# Redesigning a minibinder against a marR-type protein, one trial at a time

The target is an HTH marR-type domain-containing protein from Alphaproteobacteria, and the binder is a minibinder.

Target sequence: MPAPFAGIHDLPRLLERLHRRFLDVVRIELERLHSAHVTPVQGLMLLTIGDSSPTVQELIERGHYLGAAAAGNLRALVQAGLVQGPGPQDDRRSARLCLTDAGMALCRELRRVEMGHVLALARDGEGEADLIAAYRLLNRLEQSWADVIRADVIDAGPALAGGEV

Starting binder: MSERERILIRRLLKLARYSLRKAKQQVEQAKIAGFSKEFIENNLEAQAREDERFVREIERKYGS

Folding the sequences together gives this model.
Amino acid sequence: MPAPFAGIHDLPRLLERLHRRFLDVVRIELERLHSAHVTPVQGLMLLTIGDSSPTVQELIERGHYLGAAAAGNLRALVQAGLVQGPGPQDDRRSARLCLTDAGMALCRELRRVEMGHVLALARDGEGEADLIAAYRLLNRLEQSWADVIRADVIDAGPALAGGEV
Amino acid sequence: MSERERILIRRLLKLARYSLRKAKQQVEQAKIAGFSKEFIENNLEAQAREDERFVREIERKYGS
Repeated sequence: MPAPFAGIHDLPRLLERLHRRFLDVVRIELERLHSAHVTPVQGLMLLTIGDSSPTVQELIERGHYLGAAAAGNLRALVQAGLVQGPGPQDDRRSARLCLTDAGMALCRELRRVEMGHVLALARDGEGEADLIAAYRLLNRLEQSWADVIRADVIDAGPALAGGEV
Repeated sequence: MSERERILIRRLLKLARYSLRKAKQQVEQAKIAGFSKEFIENNLEAQAREDERFVREIERKYGS
């Protein structure tokens, strides 16, 4: 029996398992770097901050899944000396987040580890084409799911401004 | 600068230099594995250049 079609209905569940395995890889790397006080989710947040220097509002909107927890994770990164918070000015949601030098060093090592895993998937000459094809497919899937989420806005309850005529 | 700050800076530099060395090794490993020149230049050599710039910045900021 050909295996490829037997697995296709599991694609979303494969993605969920891959996410968990990647978090475990990040945990192992953080432990190796004597940074075990940083959780894997906080490590991913560090990468996002290093990539784009978002505001807190942008970080929450981009993640969608970190609403109430985002402030706690960000505070932990600031307390660890990896992220510079906004100054004594109070508008935390509009201030841009920056990594400290220590945060940037950790961020760069995590990016290097990510690249190492990508390269390991493609050790022969056909692997580069597979990487490109997988990247294109996953980007299309992400966009498709973003469109579904936008079209069917999750009702967060009556507190949303759009609840009134 | 306190002694604690010097210890932290030494660890910071050690990590940054380690990451740069490994990034350069990844460039060579990808060449051996037969990745295209464009892939190596855009993804691996670019990263190594950024890592080198970061090492130089830290060395300049915190002294020799």

Every structure and every verdict on binding below was computed by structure prediction; nothing was measured in a laboratory.

## Trial 1: L15F/S19P/F35Q/L44F

The effect of L15F/S19P/F35Q/L44F on binding was predicted to be strongly detrimental. In the starting design, L15 and S19 sat on the binder's first helix, where L15 packed against the target's A105 and E109 and S19 hydrogen-bonded to E109. F35, in the loop between the helices, packed on the target's L119, A122 and E128, while L44, on the second helix, covered M115 and L119. With all four changed, the model settled on no clear arrangement, so there were no new contacts to compare. Proline is a likely contributor, since it tends to disrupt the middle of a helix, but the four changes came together and none can be singled out. The starting design remained the best design so far.

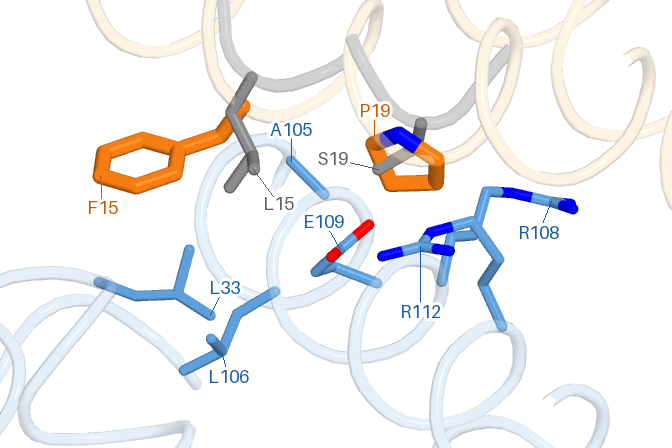
L15F and S19P near the target's L33, A105, E109 and R112, with the old side chains in gray, the new ones in orange and the target in blue, laid onto the earlier pose. The close-ups each come from a single predicted structure, whose polar contacts are dashed; the description keeps to bonds found in a majority of the models.

## Trial 2: K22L/Q47R

K22L/Q47R is worth a look, because it was predicted to impair binding severely. K22, on the first helix, had packed along the target's R112. Q47, on the second helix, made only light contact with R108, R111, R112 and M115. The variant gave no dependable pose, so the fate of those contacts is unknown. One plausible reason is charge: Q47R brings a positive side chain to a patch of the target that already holds three arginines. K22L was changed at the same time, though, and may share the blame. Neither substitution was kept.

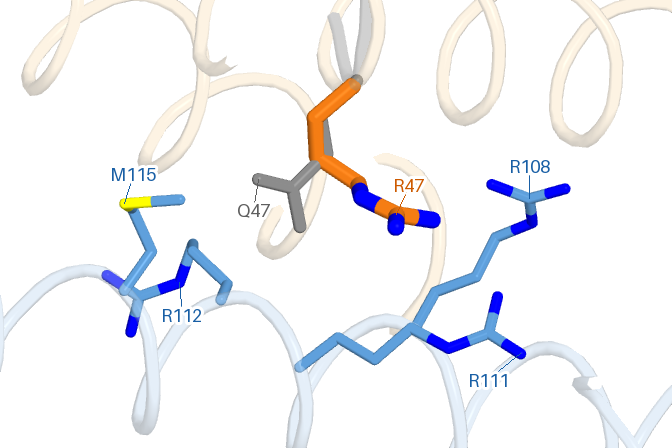
Q47R beside the target's R108, R111, R112 and M115, laid onto the earlier pose.

## Trial 3: K22N/F35E/Q47M/F54M

As a result of K22N/F35E/Q47M/F54M, affinity toward the target was predicted to be lost by a wide margin. Here K22 and Q47 changed again, alongside two phenylalanines. F35 had packed on the target's L119, A122 and E128. F54, on the second helix, had filled a space lined by D101, M104, A105 and R108. Once more the modelled complex was too uncertain to show what the replacements did. F35E may have hurt by setting a negative charge near the target's E128, which is also negative, but the trial doesn't separate it from the other three. The starting design stayed in place.

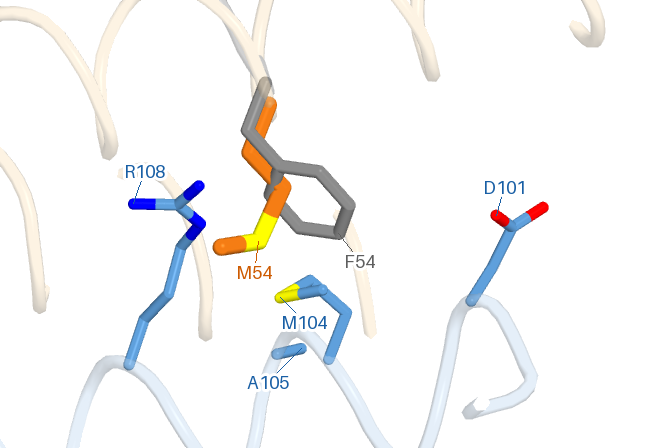
F54M among the target's D101, M104, A105 and R108, laid onto the earlier pose.

## Trial 4: L12I/Y18L/S19A/Q26N

Binding of this binder to the target, given L12I/Y18L/S19A/Q26N, was predicted to rise. All four positions lie on the first helix. I12 kept the packing on the target's D101 and added A102. L18 reached E109 only lightly, where Y18 had packed on it. A19 gave up the serine's side-chain hydrogen bond to E109, but its backbone now bonded to E109 and it packed on R108 as well. N26 kept its side-chain hydrogen bond to the backbone of R112 and packed on M115 and L119.

Nearby, the unchanged R11 gained hydrogen bonds to the backbone of the target's L33 and to S35, and L15 moved from E109 toward L33. The smaller side chains may have let the helix sit better, though the trial can't say which of them mattered. All four substitutions were carried forward in the new best design so far.

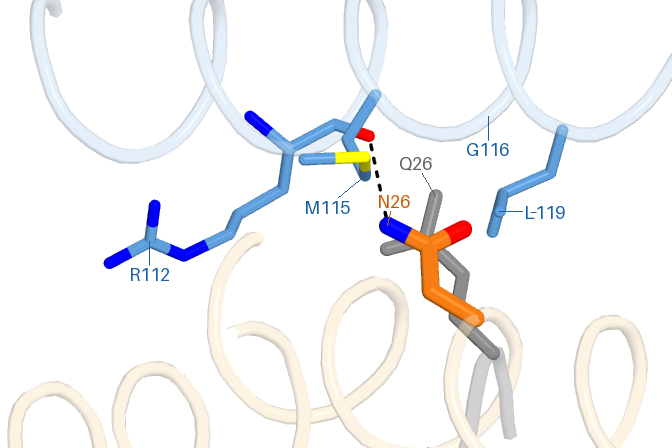
Q26N near the target's R112, M115, G116 and L119.

## Trial 5: K22W/N26E/L44I/I58Y

Tagged K22W/N26E/L44I/I58Y, the binder was now predicted to bind the target far less readily. K22 had packed on the target's R112 and V113, and N26 had bonded to the backbone of R112 while resting on M115 and L119. On the second helix, L44 had covered M115 and L119, and I58 had packed on D101. The prediction offered no trustworthy pose for the variant. N26E probably didn't help, since it places a full charge beside the oily M115 and L119, but four changes at once leave the cause open. The design from trial 4 stayed the best.

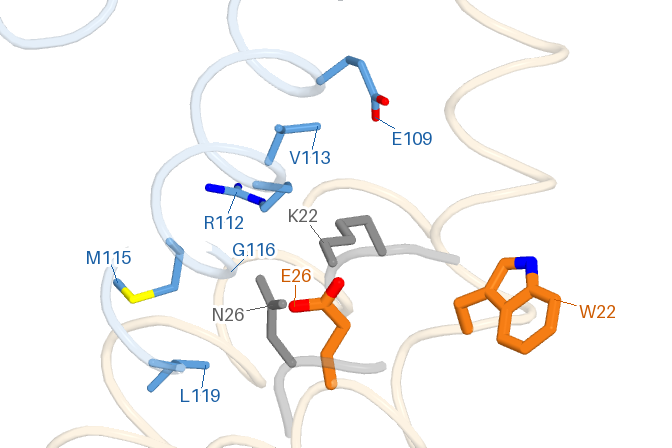
N26E and K22W near the target's E109, R112, V113, M115 and L119, laid onto the earlier pose.

## Trial 6: L15K/L44V/Q47W/D51W

If L15K/L44V/Q47W/D51W is applied to the binder, binding is predicted to go down sharply. In the best design so far, L15 packed on the target's L33, A105 and L106, L44 on M115 and L119, and Q47 on R112. D51, on the second helix, formed salt bridges with both R108 and R112. No reliable contacts could be read from the variant. L15K is a reasonable suspect, as it pushes a charged side chain toward a mostly oily patch, yet D51W also removed a negative charge facing two arginines. The set was dropped as a whole.

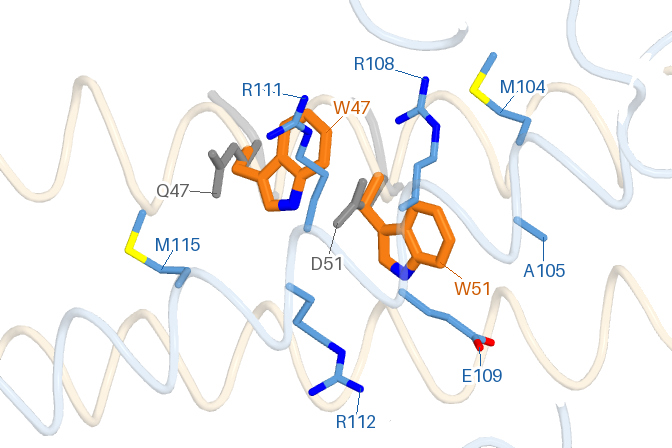
D51W and Q47W near the target's R108, R111, R112 and M115.

## Trial 7: L15F/A19K/F35L/D51N

The effect of L15F/A19K/F35L/D51N on binding was predicted to be detrimental, and heavily so. L15 had its oily contacts with the target's L33, A105 and L106, and A19 packed on R108 and E109. F35 now reached L119, A122, E128 and L131, and D51 still paired with R108 and R112. The model couldn't place the variant with any certainty. D51N may be part of the reason: asparagine is close to aspartate in size but lacks the charge that a salt bridge needs. The trial 4 design was retained.

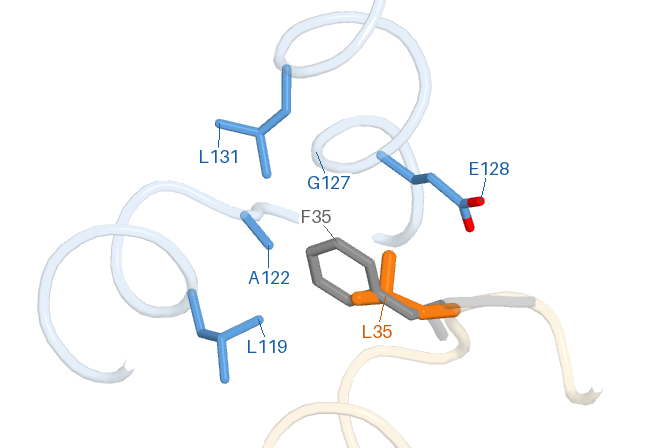
F35L among the target's L119, A122, G127, E128 and L131, laid onto the earlier pose.

## Trial 8: A33R/F35M/S36E/I58M

A33R/F35M/S36E/I58M is worth a look, because it was predicted to impair binding by a large margin. A33, near the end of the first helix, had only grazed the target's A122 and G125. F35 packed on L119, A122, E128 and L131, and its loop neighbor S36 bonded to E128 through both backbone and side chain. I58 packed on D101. The computed pose was too unsure to interpret. S36E could plausibly repel the target's E128, like charge against like, but it wasn't tested alone. Nothing was carried forward.

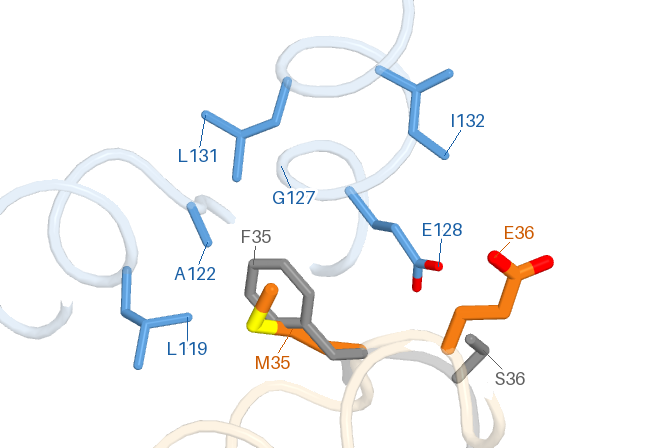
F35M and S36E near the target's L119, A122, E128 and L131, laid onto the earlier pose.

## Trial 9: A30T/F35Q/L44M/D51E

As a result of A30T/F35Q/L44M/D51E, affinity toward the target was predicted to be lost, again by a lot. A30, on the first helix, had packed on the target's L119, which F35 and L44 also touched. D51 held R108 and R112. D51E keeps the negative charge on a longer side chain, so loss of charge can't be the explanation there. F35Q is a likelier problem, because it swaps an aromatic ring for a polar side chain in largely oily surroundings. With no clear pose, that remains a guess, and the best design so far didn't change.

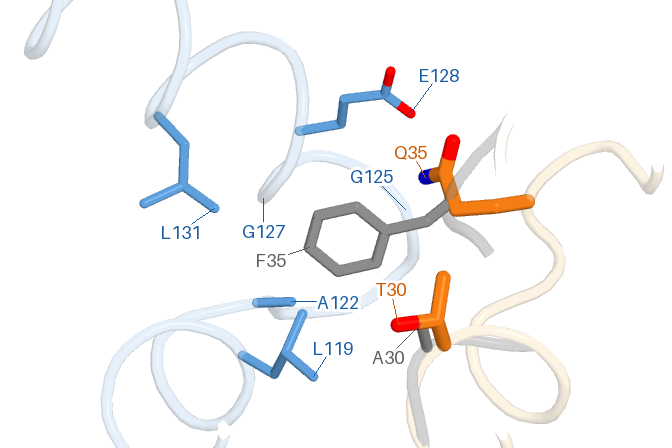
F35Q and A30T near the target's L119, A122, E128 and L131, laid onto the earlier pose.

## Trial 10: Q29L/A33K

Binding of this binder to the target, given Q29L/A33K, was predicted to rise. Q29, on the first helix, had no lasting contact with the target, whereas L29 packed on L119 and A120. A33 had barely met the surface. K33 packed on A120, used its side chain to bond to the backbone of A120 and A122, and formed a salt bridge with D124, while its backbone bonded to that of G125. A positive side chain suits the negative D124, and the new contacts at both positions fit the gain, though the two weren't tested apart. Both were carried forward.

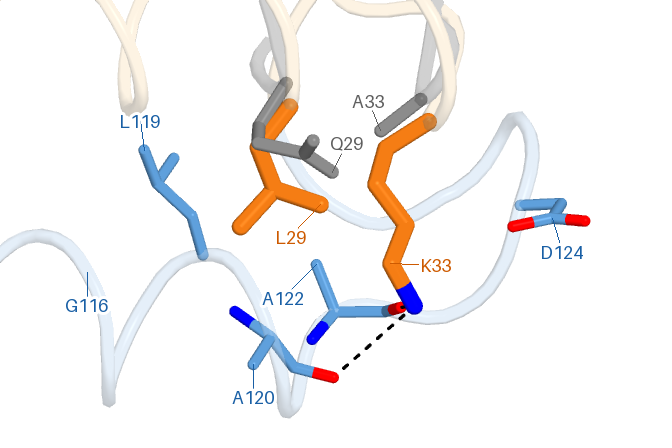
A33K and Q29L near the target's L119, A120, A122 and D124.

## Trial 11: L15I/K22H

Tagged L15I/K22H, the binder was now predicted to bind the target more readily. I15 kept its packing on the target's A105 but traded L33 and L106 for E109. K22 had packed on R112 and V113; H22 instead hydrogen-bonded to E109. L18, unchanged, now packed on E109 too. Swapping lysine for histidine may have helped by easing positive charge away from the target's R112, but the share owed to each substitution is unknown. Both joined the new best design so far.

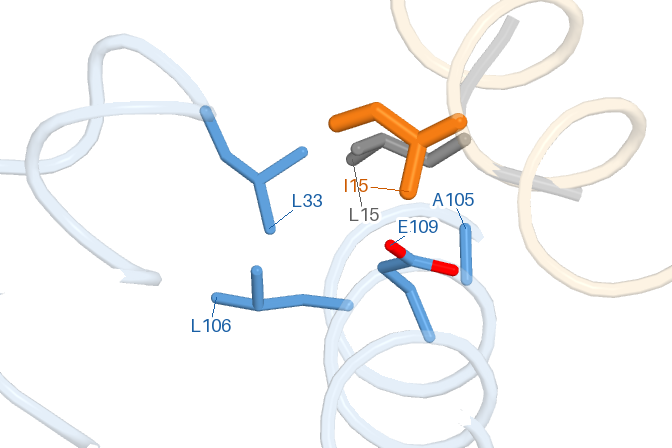
L15I near the target's L33, A105, L106 and E109.

## Trial 12: I15L/L18K

If I15L/L18K is applied to the binder, binding is predicted to stay about flat. L15 regained the target's L33 and L106 while holding A105 and E109. K18 packed on E109 much as L18 had. With the old contacts kept and a few added, little change is unsurprising, and leucine and isoleucine are similar in size and oiliness. The trial 11 design remained the reference, with I15 and L18 in place.

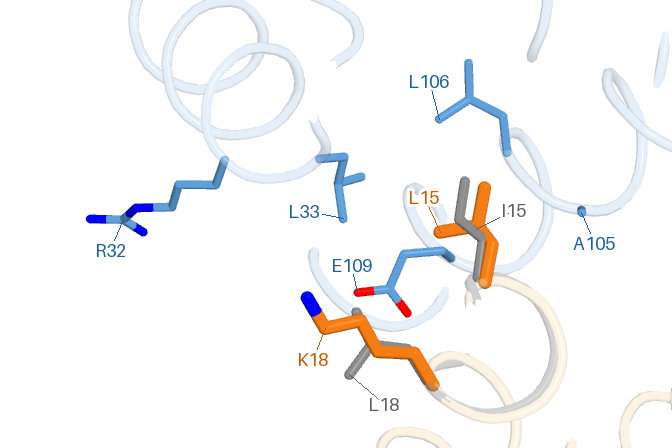
I15L and L18K near the target's L33, A105, L106 and E109.

## Trial 13: I12T/F35Y/L44V/Q47N

The effect of I12T/F35Y/L44V/Q47N on binding was predicted to be roughly neutral. T12 still packed on the target's D101 and A102, and N47 still packed on R112. Y35 kept every contact of F35 and added a side-chain hydrogen bond to the backbone of L119. V44, being smaller, lost M115 and only brushed L119. Elsewhere, L29 gained G116, while E50 on the second helix lost its salt bridge with R108. Gains and losses may have offset each other. None of the four was adopted.

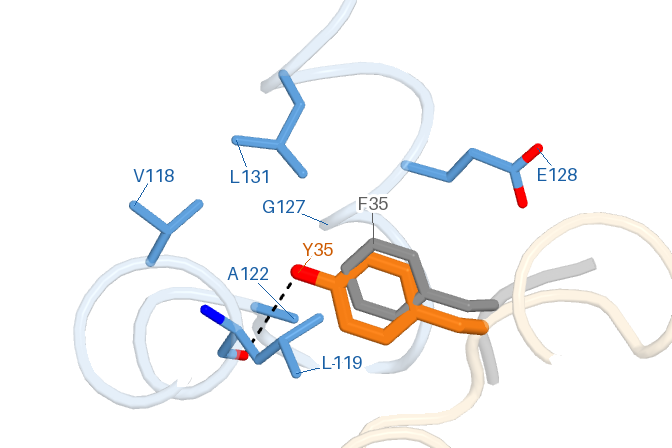
F35Y among the target's L119, A122, G127, E128 and L131.

## Trial 14: L18Q/F54E

L18Q/F54E is worth a look, because it was predicted to impair binding to the target. Q18 still packed on the target's E109 and added a hydrogen bond to it. E54 formed a salt bridge with R108 and a side-chain hydrogen bond to the backbone of A105, but no longer packed on D101 or A105. I58 also lost D101, though E50 gained a salt bridge with R112. The likelier cause is F54E, which gives up a large aromatic side chain and puts a negative charge near the negative D101. Since L18Q came with it, this isn't proven. The trial 11 design stood.

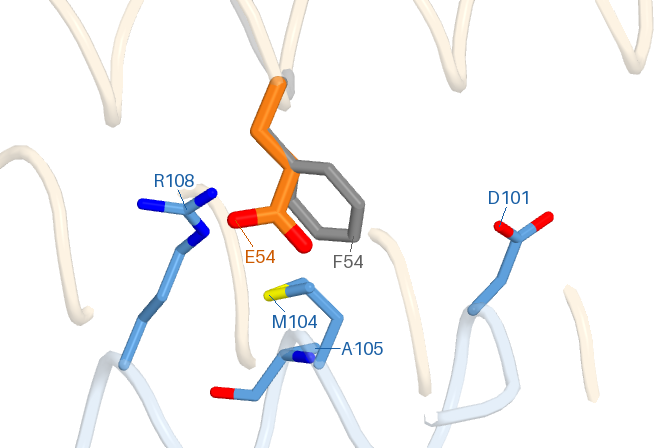
F54E among the target's D101, M104, A105 and R108.

## Trial 15: K33R/S36A

As a result of K33R/S36A, affinity toward the target was predicted to be neither clearly gained nor lost. R33 kept the side-chain bonds to the backbone of the target's A120 and A122, and lost the backbone pairing with G125. A36 kept its backbone bond to E128 but not the serine's side-chain bond. F39, on the second helix, lost E128, and E50 lost R108. Arginine carries the same positive charge as lysine, which may be why position 33 coped. It also suggests that arginine there wasn't the main fault in trial 8. Neither substitution was kept.

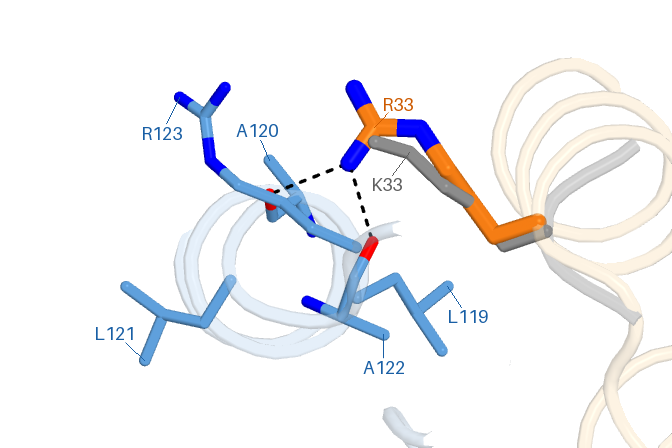
K33R near the target's L119, A120, A122 and R123.

## Trial 16: I15L/L44G/Q47P/I58V

Binding of this binder to the target, given I15L/L44G/Q47P/I58V, was predicted to stay about level. L15 took up the target's L33 and L106 again and let go of E109. G44 lost M115 and L119, P47 merely skimmed R112, and V58 no longer held D101. R11 lost its bond to the backbone of H34, and E50 its salt bridge with R108. So many losses would suggest weaker binding, and the contacts don't explain why the prediction held steady. The best design so far was unchanged.

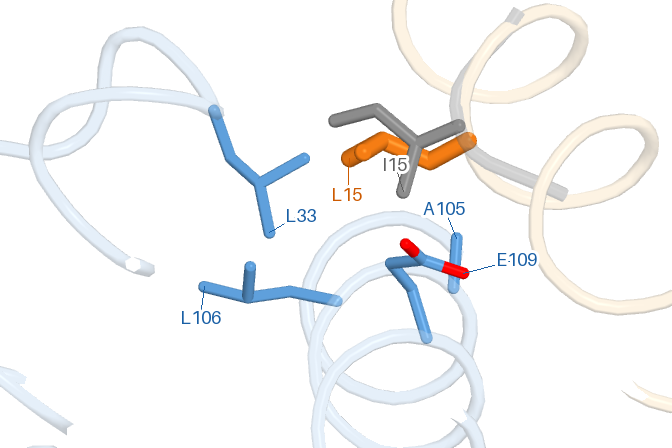
I15L near the target's L33, A105, L106 and E109.

## The best design and what this target wants

The overall best was the design from trial 11, predicted to bind far better than the start. It carries L12I, L15I, Y18L, S19A, K22H, Q26N, Q29L and A33K.

Final binder: MSERERILIRRILKIARLALRHAKQNVELAKIKGFSKEFIENNLEAQAREDERFVREIERKYGS

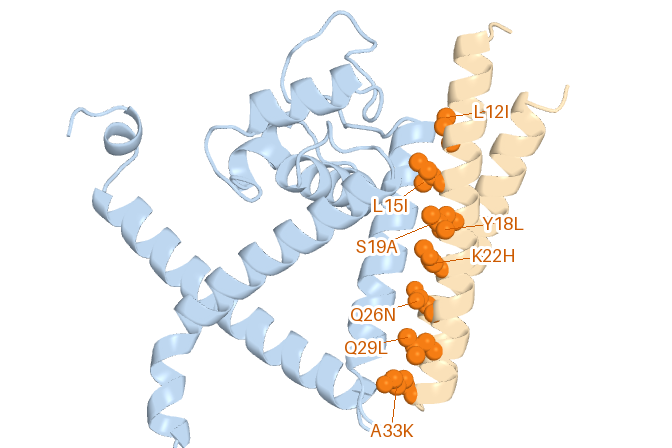
The whole final complex, with the target in pale blue, the binder in pale orange and the side chains that differ from the start as orange spheres.

The predictions favor a first helix that is oily and modest in size where it meets the target. Positions 12 and 15 suit isoleucine or leucine against D101, A102 and A105; threonine at 12 was also tolerated. Position 19 did well as alanine, and 29 as leucine over L119 and A120. At 26, a small polar side chain that bonds to the backbone of R112 fits. At 22, histidine facing E109 was part of a gain. Position 33 wants a positive charge, lysine or arginine, by A120 and A122.

In the loop, position 35 appears to need an aromatic ring: tyrosine was tolerated, while every set with glutamine, glutamate, leucine or methionine there failed. Serine or alanine works at 36.

On the second helix, keep phenylalanine at 54 and aspartate at 51, facing R108 and R112; all sets that altered either fared worse. Positions 44, 47 and 58 look more forgiving, since some smaller replacements there cost little.

What to avoid, with the caution that these changes came in groups, is added positive charge near R108, R111 and R112, negative charge near E128 or D101, and proline within the first helix.